The binder covered a largely helical surface of an RNA polymerase sigma-70 region 2 domain-containing protein from Candidatus Shapirobacteria. Aliphatic side chains and tyrosines lay there among many acidic residues, and the 93-residue minibinder met them mainly with its second and third helices.

Target sequence: MTISKQIPNNKLQNTISDEEIIKMVVAGDEEKYGKIISRYEKRLKGFIKKLIGNNLEVDDIVEDSLILAYQNLRGFDAKQQFSSWILRIAHNKTVDYIKKKKPKLVGDDEITNYELRMKTKV

Starting binder: MSLLERLEKIIEKLEGDRSRKKALIRIAIAVEDVIEKGATMDRVNLALMYLIYAKHMLEEGKFKALSEEDRKELMKIVEEMIKEMKEIKKKLQ

All structures and binding effects described here were inferred by computation, not observed. Each step mutated the baseline, the best binder so far, and was judged against it.

## Step 1: I82->V

I82->V, in helix 4, was predicted to be harmless, and the baseline stayed. Valine, one carbon smaller, still rested against target E31, so the extra carbon seemed dispensable.

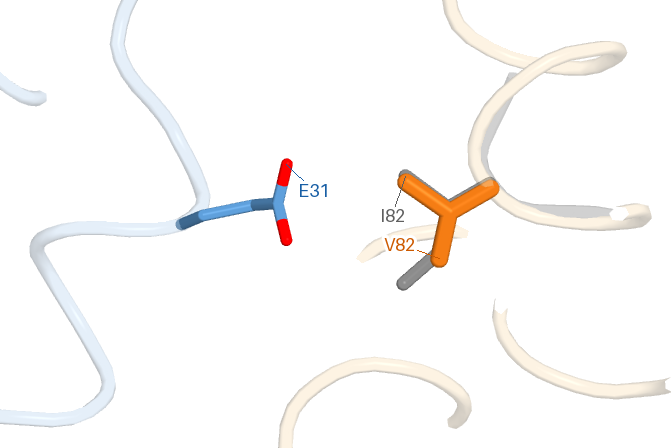
I82->V beside target E31, with the old side chain gray, the new one orange and target residues blue. Here and below, any dashes link polar atoms that lie close in one sampled model; the discussion ignores those that don't recur across predictions.

## Step 2: E32->L

Computed binding held level with E32->L in helix 2, which was not kept. A salt bridge to target R117 gave way to a glancing contact with target Y114. Binder R18 meanwhile paired with target E115, perhaps compensating.

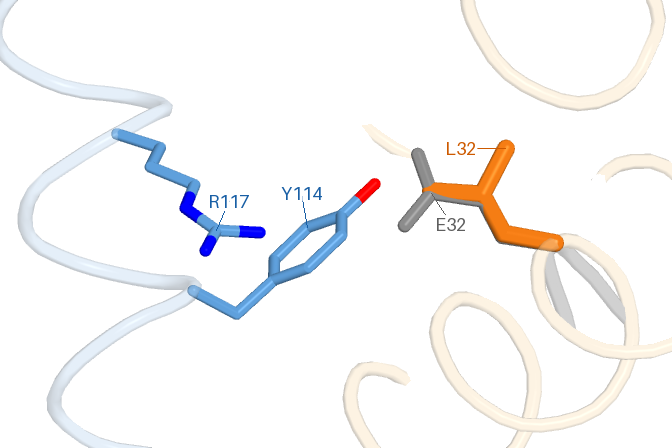
E32->L with target Y114 and R117.

## Step 3: L48->N

Predicted binding was weaker after L48->N in helix 3, so leucine stayed. Leucine had lain against target E30, whereas asparagine hydrogen-bonded to target E30 and Y70, and binder K86 lost its packing against target E31. The new bonds may not have repaid the cost of stripping water from an amide.

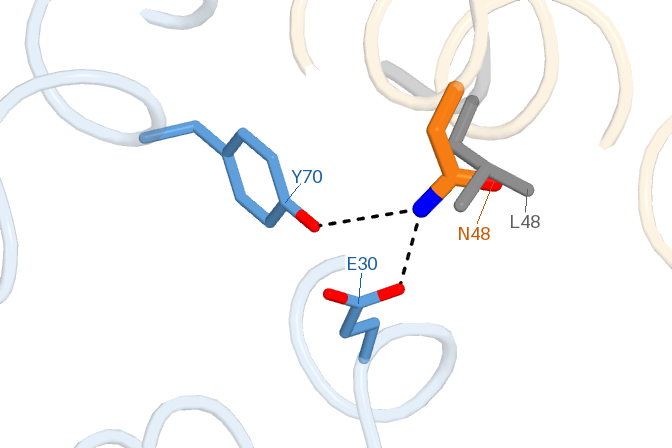
L48->N with target E30 and Y70.

## Step 4: K21->R

K21->R, in helix 2, left expected affinity about the same and was set aside. Both residues formed a salt bridge with target E115, suggesting that either positive group would serve.

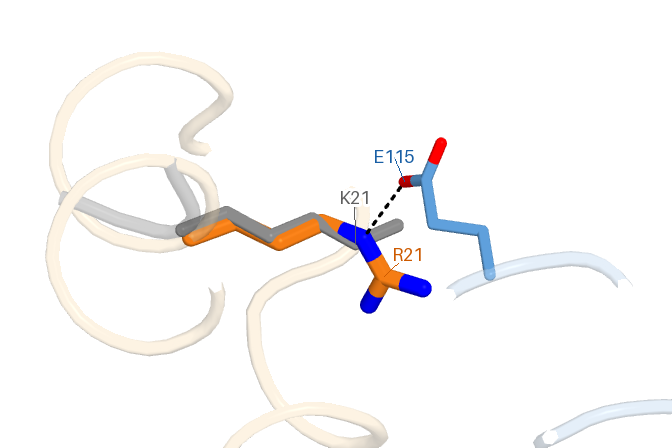
K21->R with target E115.

## Step 5: K62->R

The loop mutation K62->R was predicted to be helpful and entered the baseline. The salt bridge to target E41 persisted, and binder K21 gained packing against target E115. Arginine's broad guanidinium group may have met the carboxylate more favorably, though the contacts did not establish why.

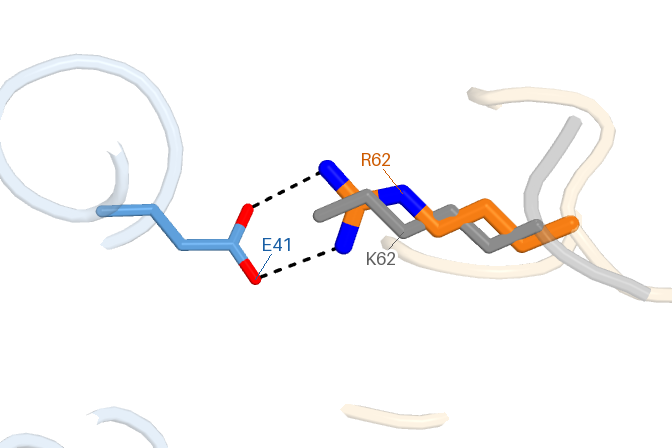
K62->R with target E41.

## Step 6: H56->Y

The modelled interface improved with H56->Y in helix 3, which was carried forward. Like histidine, tyrosine lay against target I37 and S38 and hydrogen-bonded to target E41, but it also packed along that glutamate. The larger ring's fit apparently outweighed losses elsewhere: binder R26 and Y50 gave up hydrogen bonds to the backbone of target V106, and binder M49 left target I37.

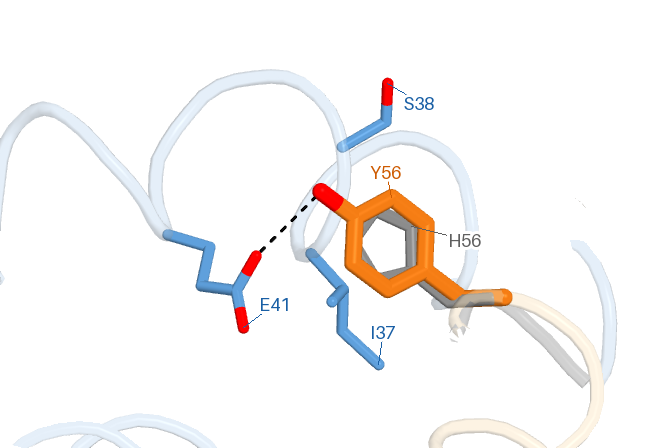
H56->Y with target I37, S38 and E41.

## Step 7: R26->Q

R26->Q, in helix 2, was expected to reduce affinity and was dropped. Arginine had formed salt bridges with target D60 and E63. Glutamine kept the contact with target V106 and added target I111, while binder Y50 regained its backbone hydrogen bond. These gains probably could not replace a positive charge facing an acidic patch.

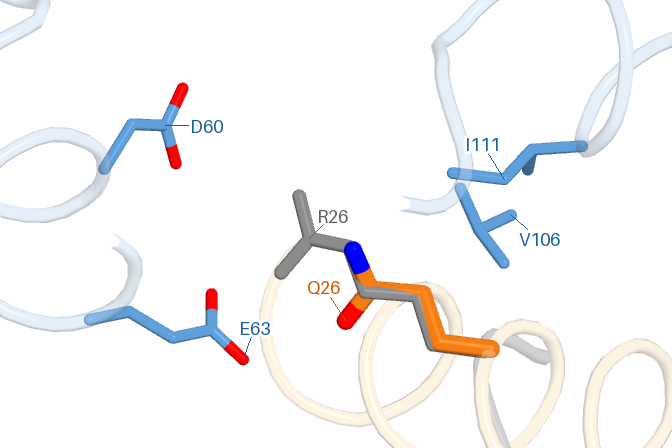
R26->Q with target D60, E63, V106 and I111.

## Step 8: I25->L, M49->A, K83->E

With I25->L, M49->A and K83->E together, computed binding went up sharply, and all three joined the baseline. In helix 2, leucine touched target I111, Y114 and E115, as isoleucine had. In helix 3, alanine kept methionine's contacts with target I67 and Y70 but lost target Y33. In helix 4, a lysine with no steady partner became a glutamate near target E31, a potentially repulsive pairing.

Elsewhere, binder L46 reached target Q71 and binder L48 reached target Y70. Binder R26 recovered its bond to the target V106 backbone but lost its salt bridge to target E63. A smaller residue at 49 may have let helix 3 settle closer, but no mutation was tested alone, so none could take the credit.

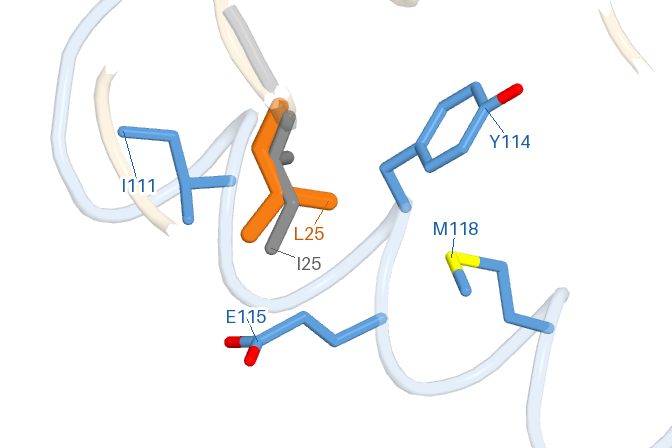
I25->L with target I111, Y114, E115 and M118.

## Step 9: Q93->L

Q93->L, at the binder's C terminus, was predicted to be harmless but was not adopted. Either side chain only grazed target R74, leaving little to gain or lose.

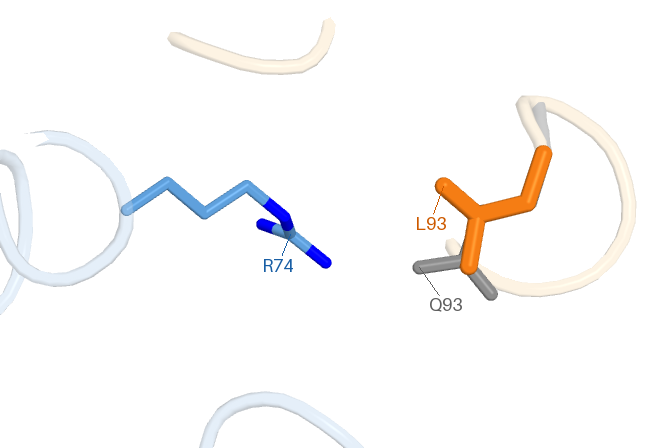
Q93->L with target R74.

## Step 10: A49->R, I52->F, Y53->F

After A49->R, I52->F and Y53->F, all in helix 3, the modelled interface deteriorated greatly, and the baseline stood. Arginine traded target I67 for Q71 and brought its charge near target R74. Phenylalanine at 52 lost isoleucine's contact with target Y33. At 53, the ring kept its packing but lacked the hydroxyl that had bonded to target E41.

Binder N45 and L48 also parted from target Y70, and binder L46 from target Q71. Crowding, repulsion and the missing hydrogen bond were all plausible causes, and they could not be separated.

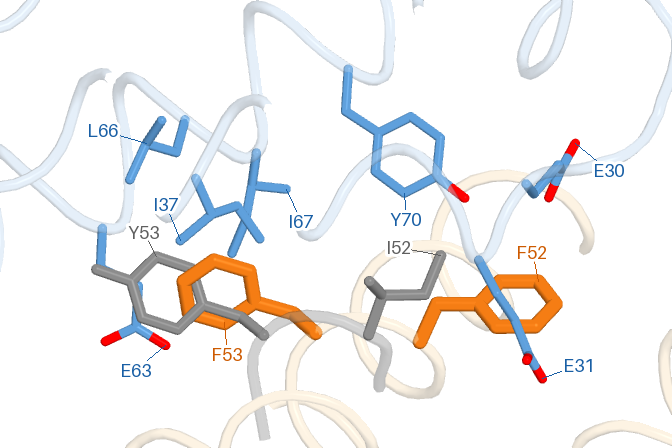
Y53->F and I52->F with target E30, E31, I37, E63, L66, I67 and Y70.

## Step 11: R20->K, A39->P, E79->D

R20->K, A39->P and E79->D left predicted binding essentially unchanged and were not retained. None of the original residues, in helix 2, a loop and helix 4 respectively, had a steady target contact. The new aspartate sat near the like charge of target E31, possibly offset by a restored salt bridge between binder R26 and target E63.

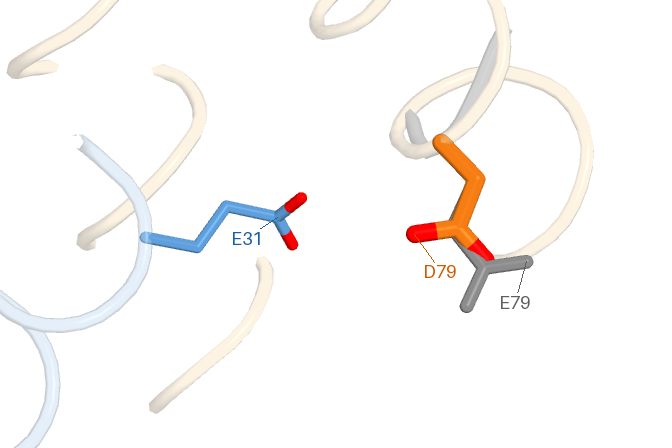
E79->D with target E31.

## Step 12: I29->W, L48->K, I52->V

The combination of I29->W, L48->K and I52->V was predicted to be harmful and was discarded. In helix 2, tryptophan touched target G107 but lost isoleucine's contacts with target I111 and Y114, suggesting a poor fit. Lysine added a salt bridge to target E30, while the shorter valine no longer reached target E31 or Y70.

Binder R20 gained a salt bridge, but binder R18 and K22 lost theirs to target E115, D60 and D108. The cost may have been spread over both helices.

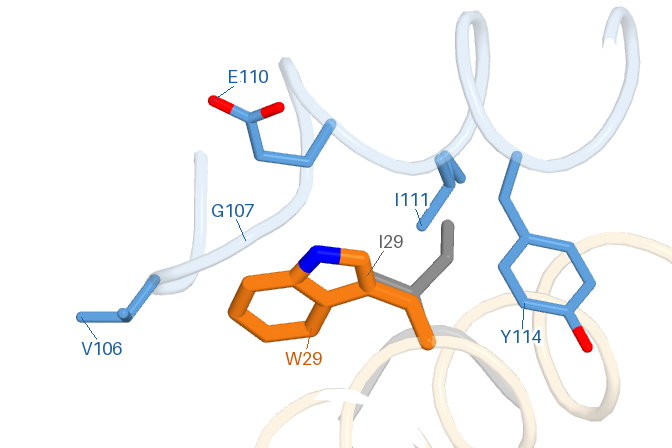
I29->W with target V106, G107, E110, I111 and Y114.

## Step 13: D42->E

Computed binding hardly moved with D42->E in helix 3, so aspartate remained. A backbone hydrogen bond with target Q71 faded to a marginal contact, implying that it had contributed little.

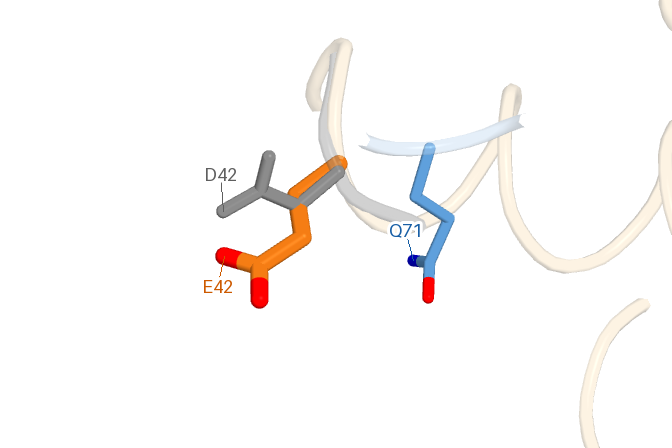
D42->E with target Q71.

## Step 14: E8->R, A28->L, E32->Q

Together, E8->R, A28->L and E32->Q were expected neither to enhance nor to reduce affinity, and none was kept. In helix 1, arginine retained the hydrogen bond to target Y114 but lost the salt bridge to target K121. Leucine touched target Y114 as alanine had, and glutamine exchanged the salt bridge to target R117 for a hydrogen bond and packing with that tyrosine. Binder L25 lost touch with the same ring, so gains and losses may have cancelled.

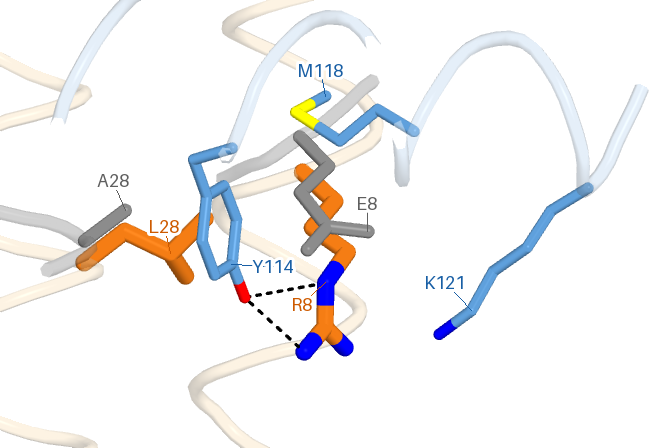
E8->R and A28->L with target Y114, M118 and K121.

## Step 15: E12->K, N45->E, Y53->G

E12->K, N45->E and Y53->G made predicted binding far weaker and were rejected. Lysine, in helix 1, made firmer contact with target M118, and glutamate, in helix 3, added a salt bridge to target R74. Glycine, however, only brushed target I37, where tyrosine had nestled among target I37, E63, L66 and I67 and bonded to E41. Emptying that site, with a residue that also destabilizes helices, was the likeliest cause, although it was not isolated.

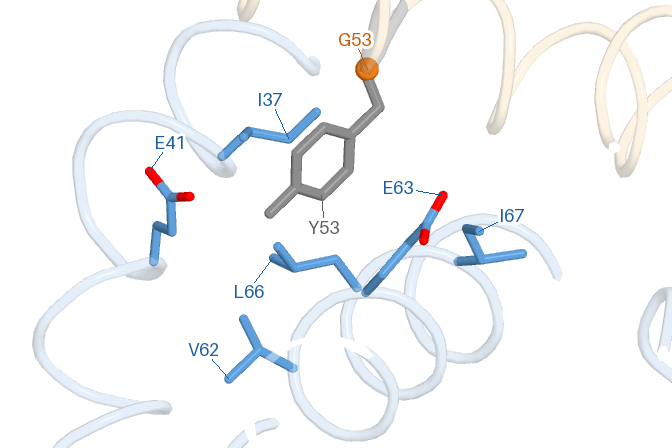
Y53->G with target I37, E41, V62, E63, L66 and I67.

## Step 16: L48->W

L48->W sent computed binding down, and leucine again stayed. Tryptophan kept the contact with target Y70, hydrogen-bonded to it and reached target E30 and E31. Across the interface, however, binder K22 lost target D108 and approached the like charge of target K104. Binder R26 gained target D60 but lost its bonds to target D64 and the V106 backbone. The bulky ring may have shifted the binder at the expense of helix 2.

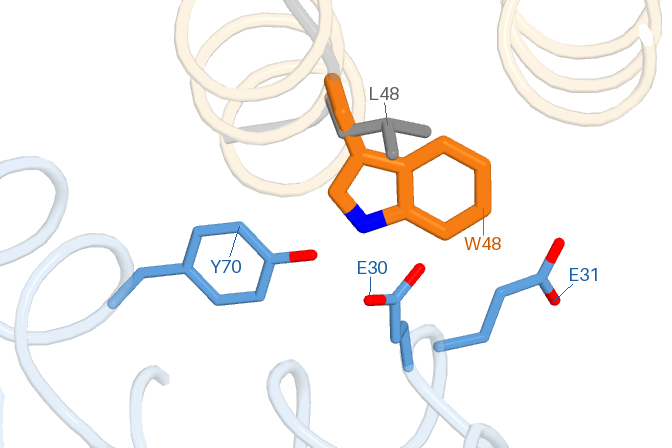
L48->W with target E30, E31 and Y70.

## Step 17: A39->P

On its own, A39->P was predicted to be harmless, and the baseline was unchanged. Neither residue made steady contact with the target, and the loop apparently tolerated proline's restricted backbone.

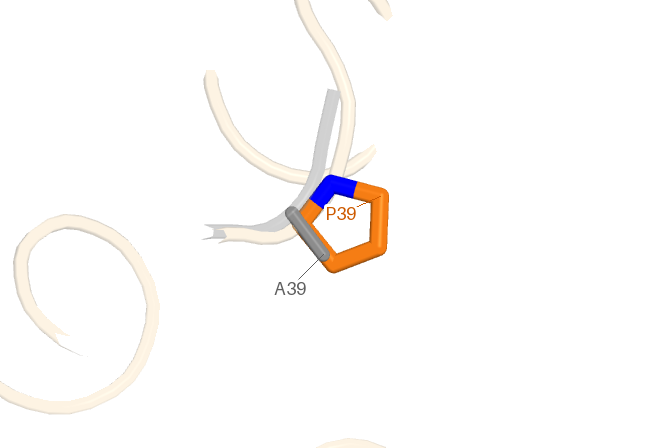
A39->P, with no target residue near enough to draw.

## The resulting design

The best design carried I25->L, M49->A, H56->Y, K62->R and K83->E. Its interface was modelled with confidence, and its predicted binding was far stronger than the starting binder's.

Final binder: MSLLERLEKIIEKLEGDRSRKKALLRIAIAVEDVIEKGATMDRVNLALAYLIYAKYMLEEGRFKALSEEDRKELMKIVEEMIEEMKEIKKKLQ

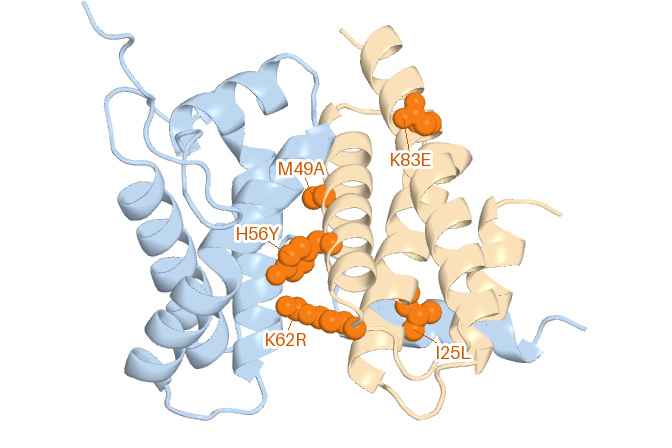
The whole final complex, with the target pale blue, the binder pale orange and the side chains that differ from the start as orange spheres.

The predictions favored two helices with closely fitted nonpolar faces. On binder helix 2, the aliphatic L25 and I29 covered target I111 and Y114. On helix 3, medium-sized L48 and I52 and small A49 gathered around target Y70, while binder Y53 and Y56 supplied rings for target I37 and hydrogen bonds for target E41. Positive side chains suited the acidic surroundings, notably arginine at binder positions 26 and 62, and either lysine or arginine at 21.

The predictions argued against neutralizing binder position 26 or placing asparagine or tryptophan at 48. Less certainly, since the mutations came in groups, they disfavored bulk at 29, a long cation at 49, a change of size at 52 and loss of tyrosine at 53. A new local contact was a poor bargain when it came with lost packing or charge pairing elsewhere.